# Designing a nanobody against a phasin domain-containing protein

The target is a phasin domain-containing protein from Chlorogloeopsis.

Target sequence: MHKISNQSIQQSIQHSLLAQKHGDLVFTCGKSLQKHENQTIQEYGSFIEEYSQIIQQYAQESLMYSQLLIYAQNSTMIYSKAVEAHAKAAKAYGMAMRMYKQVVEMIIKGV

Starting nanobody, numbered sequentially along the chain: QVQLVESGGGLVQPGRSLRLSCAASGYDLDFARPAWYRQAPGKQRELVASIGITGSTNYADSVKGRFTISRDNGKNTVYLQMNSLKPEDTAVYYCNVFPRDYWGQGTQVTVSS

In silico complex, binder last:
Amino acid sequence: MHKISNQSIQQSIQHSLLAQKHGDLVFTCGKSLQKHENQTIQEYGSFIEEYSQIIQQYAQESLMYSQLLIYAQNSTMIYSKAVEAHAKAAKAYGMAMRMYKQVVEMIIKGV
Amino acid sequence: QVQLVESGGGLVQPGRSLRLSCAASGYDLDFARPAWYRQAPGKQRELVASIGITGSTNYADSVKGRFTISRDNGKNTVYLQMNSLKPEDTAVYYCNVFPRDYWGQGTQVTVSS
């Protein structure tokens, strides 16, 4: 039976908290674009804000499972769920930030 | 490669219902804002309904209360339930995901007595 180390549990909590900060950043990026006068750029901003909500949702899920693991250190299923939720948050963060950078480039070029 | 395949169109009498499906492949709808658009002959393509990644929905005024957009992320599919169909709903219906780079071929809906 595989036991999850205390170091792995703390790293999982740490990654979950970082994902929450990524959600906050993406939220700010989305809101900033929504202040732009161009309607297309506003639409990208709205979409990026939706990504922030998904990131925050997965980050909270990851944190919940990471904290639960404190009381269930031999549960590889709970650990796997924490990792999976974090991976979804990270994927959404990467997609949102790539889109944000593309939109900022559009603004700089005068599109 | 991203593909969107619409289905479920047809010829129906006024007052009847249809359910359109849009099956996506090569793209995860968990991270998309899918939408249904329609285009009637001689008219501009118009947004009918959209559903955000959080599940929030938006509808054109002309379809509110009659049409329902939904998604099944397990099947990577978006639906448009069209109730109480009227002749003015006659159009080609297109599935799209934001950003607007991908469109399906469309499915014809004809409402006629």

All structures and effects on binding described here are a model's informed guesses, not measurements.

## CDR1 and its neighbours

Carrying the mutation arginine 33 to leucine, the binder is predicted to bind far worse than the template, here the starting design. In CDR1, Arg33 forms a salt bridge with the target's Glu50, hydrogen-bonds to its Ser46 and rests against its Phe47. Leucine cannot supply those polar interactions, which may be why the model cannot place the variant reliably.

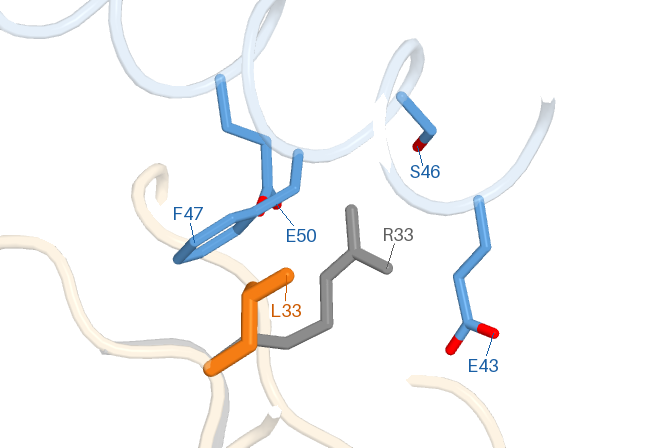
Arginine 33 to leucine, laid onto the earlier pose near target Glu43, Ser46, Phe47 and Glu50, with the old side chain gray, the new one orange and target residues blue. The close-ups each come from a single predicted structure, whose polar contacts are dashed; a bond that most other predictions lack is treated as absent in the text.

Per the model, aspartate 30 to glutamate together with glycine 52 to serine probably enhances recognition of the target. Asp30 in CDR1 has no stable partner, whereas the longer Glu30 reaches a hydrogen bond with target Tyr58 and a salt bridge with target Lys88. In CDR2, serine only grazes target Glu50, as glycine does. The binder's Arg33 also gains a salt bridge with target Glu43. The mutations are not tested separately, and both enter the template.

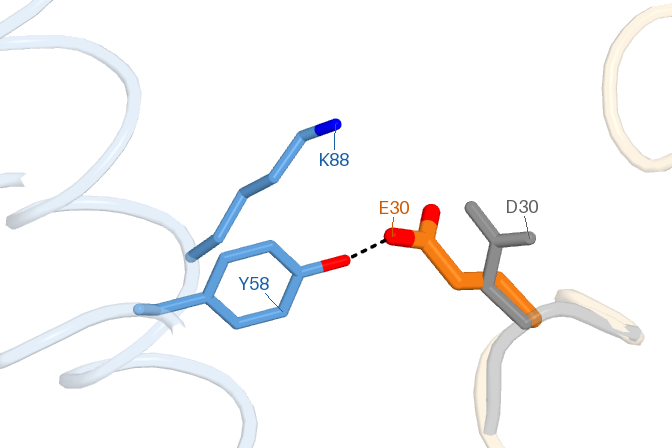
Aspartate 30 to glutamate, with target Tyr58 and Lys88.

By the model's reckoning, the arginine 33 to valine variant is a weaker binder than the template. Valine touches target Phe47 and Met99 but gives up arginine's salt bridges and hydrogen bond. The pose shifts: the binder's Ser52 and Thr54 now hydrogen-bond to target Glu50, while its Glu30 loses the bond to target Tyr58. As with leucine, a nonpolar side chain seems ill suited to this acidic patch.

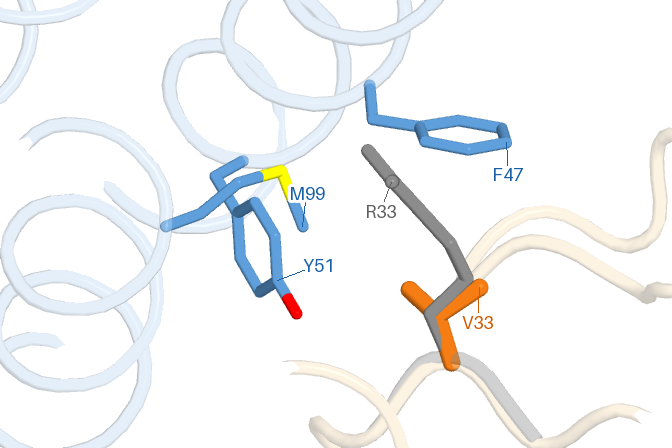
Arginine 33 to valine, with the old binder laid onto the new pose near target Phe47, Tyr51 and Met99.

Predicted affinity for the phenylalanine 31 to tyrosine variant stays about the same. Either CDR1 ring lies against target Tyr51, Lys91 and Met95, and the backbone hydrogen bond to Tyr51 persists. Contact with target Ala92 is lost, and the added hydroxyl finds no partner. The template keeps Phe31.

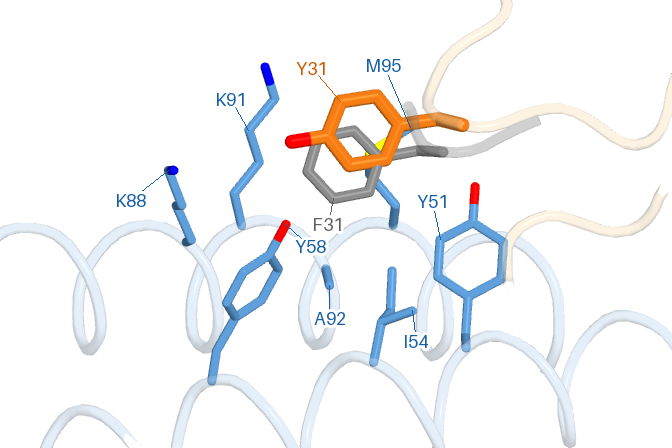
Phenylalanine 31 to tyrosine, with target Tyr51, Lys91, Ala92 and Met95 among the surrounding residues.

## Side-chain size and charge in CDR1 and CDR2

With isoleucine 53 changed to phenylalanine, predicted binding goes down. The binder's Ile53, in CDR2, nestles among target Phe47, Glu50, Tyr51 and Ile54 and makes a backbone hydrogen bond to Glu50. The variant has no dependable pose, perhaps because a rigid ring is too bulky for this spot.

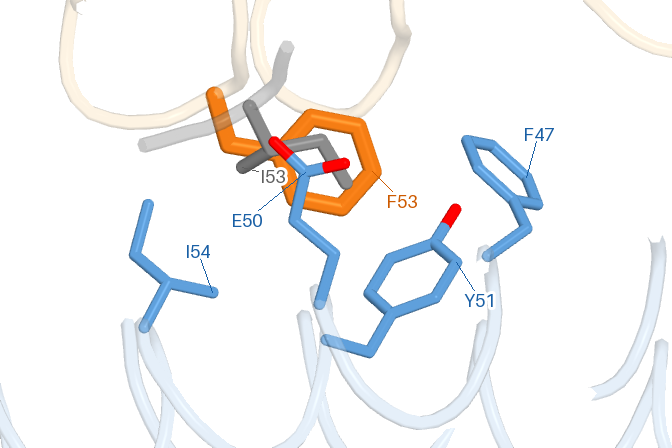
Isoleucine 53 to phenylalanine, with target Phe47, Glu50, Tyr51 and Ile54.

Carrying glutamate 30 to arginine, the binder is expected to bind worse than the template. The links to target Tyr58 and Lys88 disappear, and the new positive charge sits close to target Lys91. Repulsion presumably adds to the cost of the lost bonds.

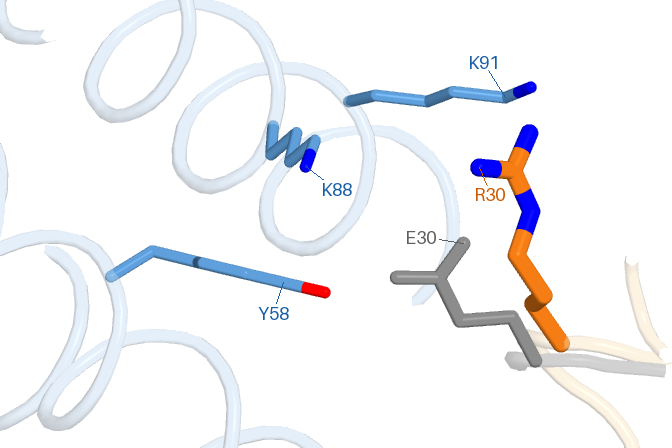
Glutamate 30 to arginine, with target Tyr58, Lys88 and Lys91.

Per the model, tyrosine 27 to tryptophan probably leaves recognition of the target intact. Both aromatic side chains lean on target Met95 from CDR1, and the larger one makes no new contact. Tyr27 stays in the template.

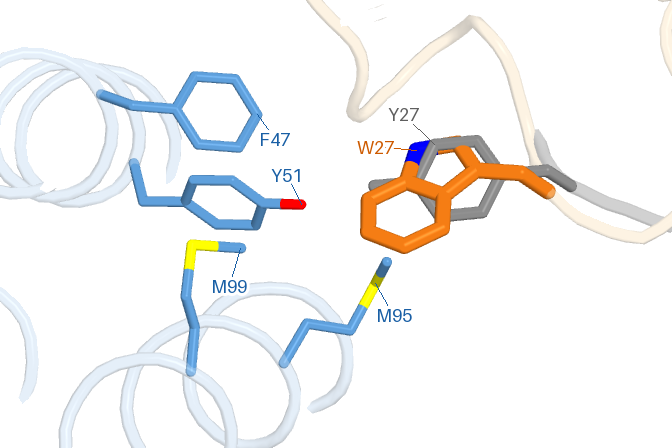
Tyrosine 27 to tryptophan, with target Phe47, Tyr51, Met95 and Met99.

By the model's reckoning, the glutamate 30 to methionine variant binds more weakly than the template. Methionine is long enough to lie against target Tyr58, but it replaces neither the hydrogen bond to that residue nor the salt bridge with target Lys88. Reach alone appears insufficient.

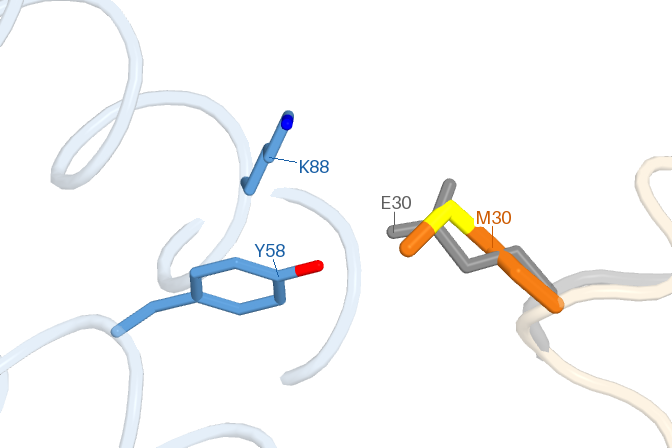
Glutamate 30 to methionine, with target Tyr58 and Lys88.

Predicted affinity for the glutamate 30 to leucine variant also goes down. Leucine only brushes target Tyr58 and has no charge to offer target Lys88. Taken together, the substitutions suggest that this position needs both an acidic group and the length to deliver it.

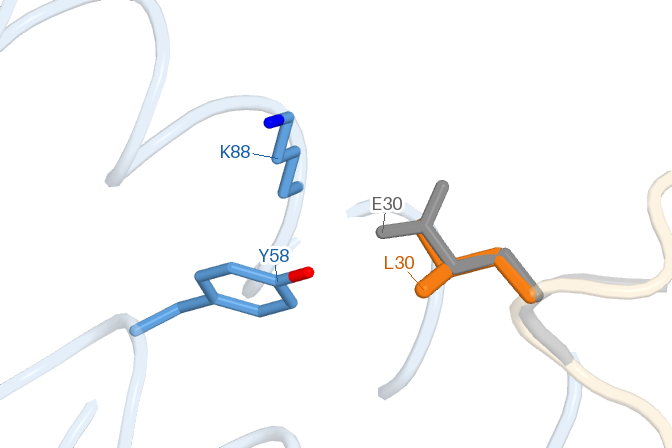
Glutamate 30 to leucine, with target Tyr58 and Lys88.

## The CDR2 loop and CDR3

With threonine 54 changed to proline, predicted binding goes up. In CDR2, threonine contacts target Gln53 and Ile54, whereas proline sits against target Glu50 and Gln53. The binder's Ser52 also settles closer to Glu50. Proline restricts the backbone and may hold the loop in a shape that suits the target helix. This variant becomes the template.

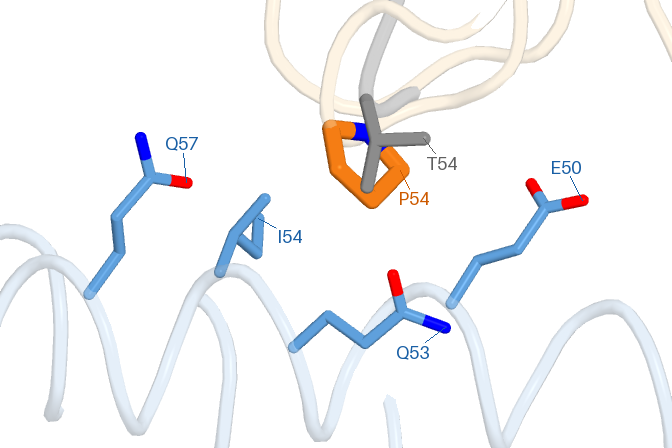
Threonine 54 to proline, with target Glu50, Gln53, Ile54 and Gln57.

Carrying phenylalanine 31 to tyrosine and isoleucine 53 to proline, the binder is predicted to bind far worse than the template. Tyr31 keeps most of phenylalanine's contacts, though not the one with target Ile54. Pro53, which has no backbone NH, loses the hydrogen bond to target Glu50 and the contact with target Tyr51. The binder's Glu30 also loses its salt bridge. Since Tyr31 alone was neutral on the previous template, proline is the likelier cause, though it is not tested alone.

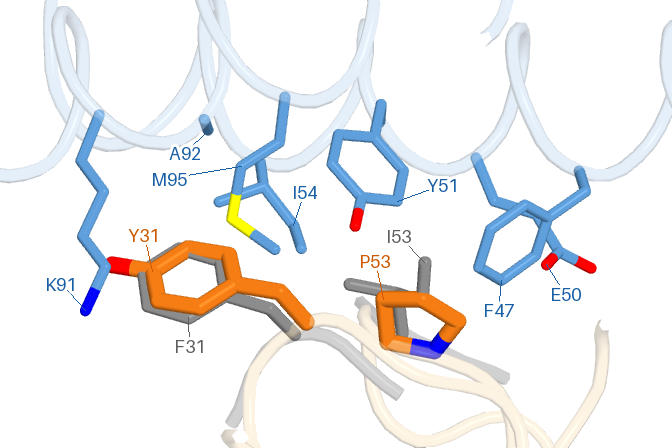
Phenylalanine 31 to tyrosine and isoleucine 53 to proline, with target Phe47, Glu50, Tyr51, Ile54, Lys91, Ala92 and Met95.

Per the model, proline 54 to lysine combined with proline 99 to valine probably impairs recognition severely. In the template, Pro54 meets target Glu50 and Gln53, while Pro99 in CDR3 meets target Tyr44, Phe47 and Met99. The model finds no trustworthy arrangement for the variant. Removing the prolines may loosen both loops, but their effects cannot be separated.

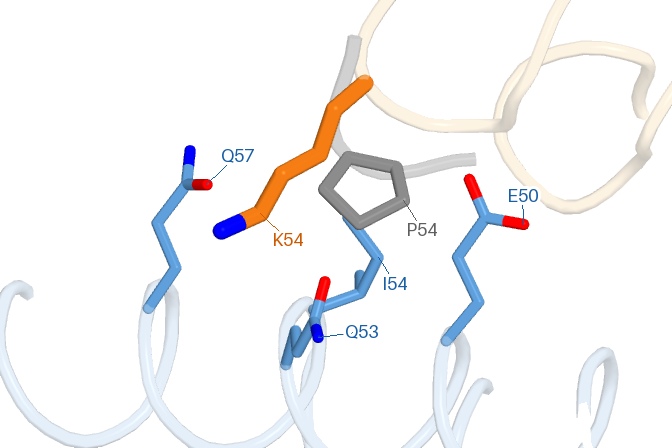
Proline 54 to lysine, with target Glu50, Gln53, Ile54 and Gln57.

By the model's reckoning, the variant with isoleucine 53 to phenylalanine and phenylalanine 98 to tyrosine is a far weaker binder than the template. Phe98 in CDR3 lies against target Glu43, Tyr44 and Phe47, but the variant cannot be positioned with confidence. Phe53 alone already unsettled an earlier template, so the part played by Tyr98 is unclear.

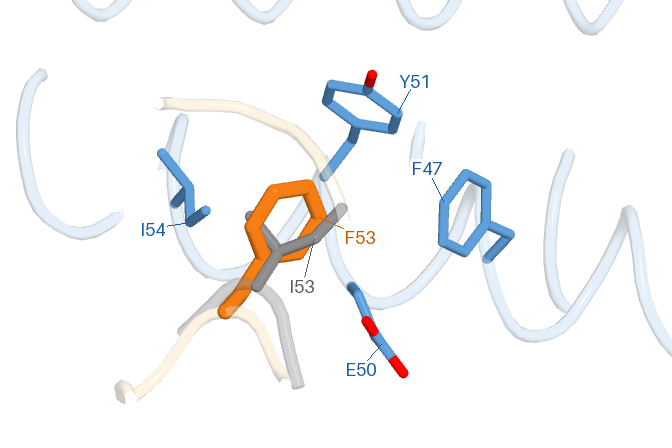
Isoleucine 53 to phenylalanine, with target Phe47, Glu50, Tyr51 and Ile54.

Predicted affinity for the variant with serine 52 to alanine and isoleucine 53 to glycine goes down. Ala52 preserves serine's contact with target Glu50, but Gly53 only skims target Glu50 and Ile54 and loses the backbone hydrogen bond. A new hydrogen bond from the binder's Tyr27 to target Tyr51 apparently does not compensate. The missing isoleucine is a plausible cause, though the pairing leaves this unproven.

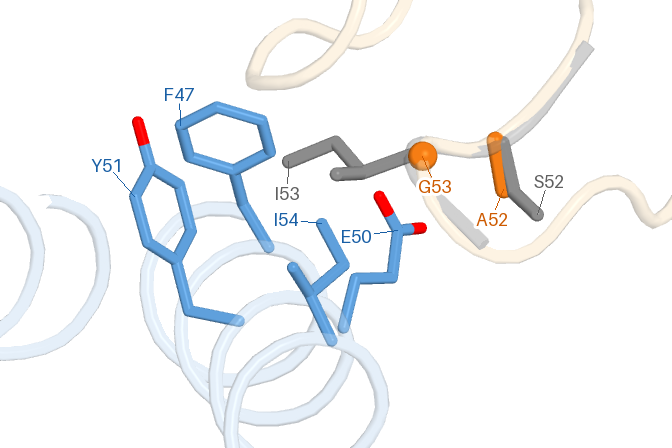
Serine 52 to alanine and isoleucine 53 to glycine, with target Phe47, Glu50, Tyr51 and Ile54.

With proline 54 changed to glycine, predicted binding goes down. Glycine gives up the contacts with target Glu50 and Gln53 and makes only a glancing one with target Ile54. Both the lost surface and a more flexible backbone may contribute.

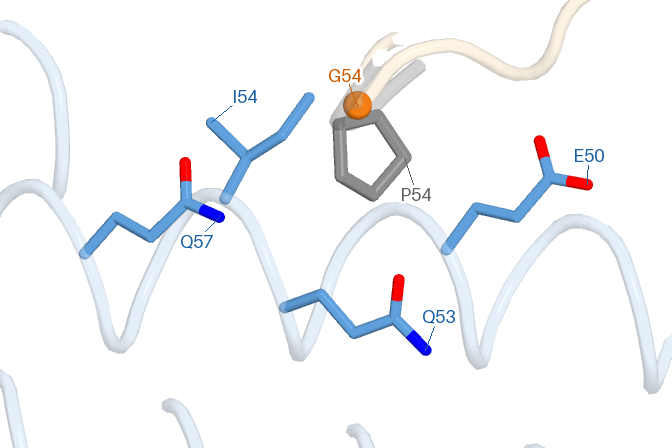
Proline 54 to glycine, with target Glu50, Gln53, Ile54 and Gln57.

Carrying phenylalanine 98 to methionine, the binder is predicted to bind far better than the template. Methionine stays against target Phe47 but leaves target Glu43 and Tyr44. Elsewhere, the binder's Ser52, Ile53 and Pro99 lose contact with target Glu50, Phe47 and Tyr44, respectively. These losses do not explain the gain, although a flexible side chain may be easier to accommodate than a ring. The mutation is kept.

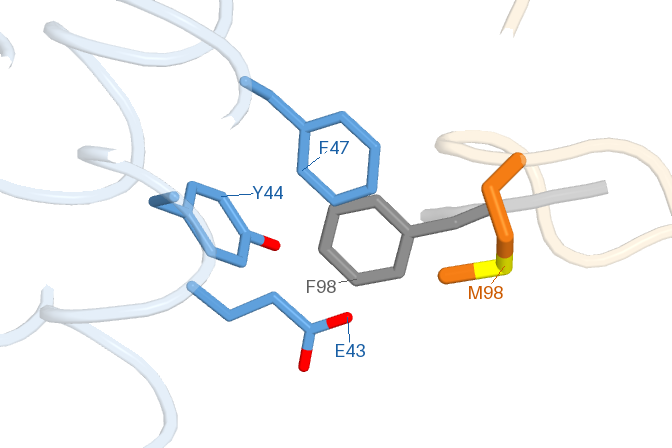
Phenylalanine 98 to methionine, with target Glu43, Tyr44 and Phe47.

## What the target asks of a binder

The best design combines Glu30, Ser52, Pro54 and Met98. Its interface is modelled with confidence, and it is predicted to bind far better than the starting nanobody.

Final sequence: QVQLVESGGGLVQPGRSLRLSCAASGYDLEFARPAWYRQAPGKQRELVASISIPGSTNYADSVKGRFTISRDNGKNTVYLQMNSLKPEDTAVYYCNVMPRDYWGQGTQVTVSS

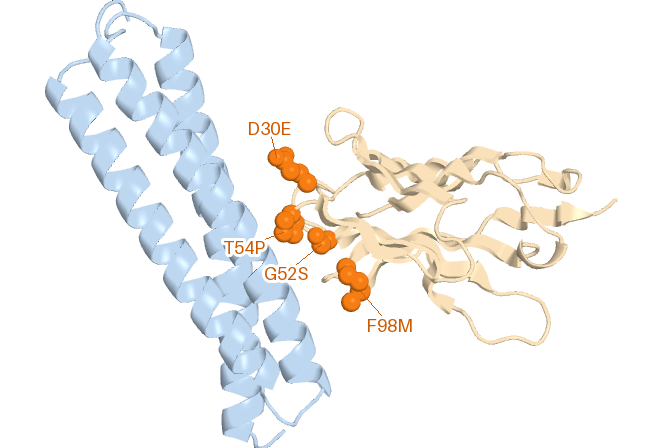
The final complex, with the target pale blue, the binder pale orange and the side chains that differ from the start as orange spheres.

The predictions favor complementary charges around a hydrophobic core on the target's helices. The binder's Arg33 pairs with target Glu50 and Ser46, and its Glu30 with target Lys88 and Tyr58. Its Asp28, never varied, pairs with target Lys91. In the core, an aromatic ring at binder position 31 covers target Lys91, Ala92 and Met95, while isoleucine at 53 fits against target Tyr51 and Ile54. Proline is preferred at binder position 54, and methionine at 98 joins Pro99 against target Phe47.

The predictions argue against leucine or valine at binder position 33, positive or nonpolar side chains at 30, phenylalanine at 53 and glycine at 54. Proline and glycine at 53 also look unfavorable, though they appear only in paired mutations. Enlarging the aromatic side chain at 27 or 31 brings no predicted benefit.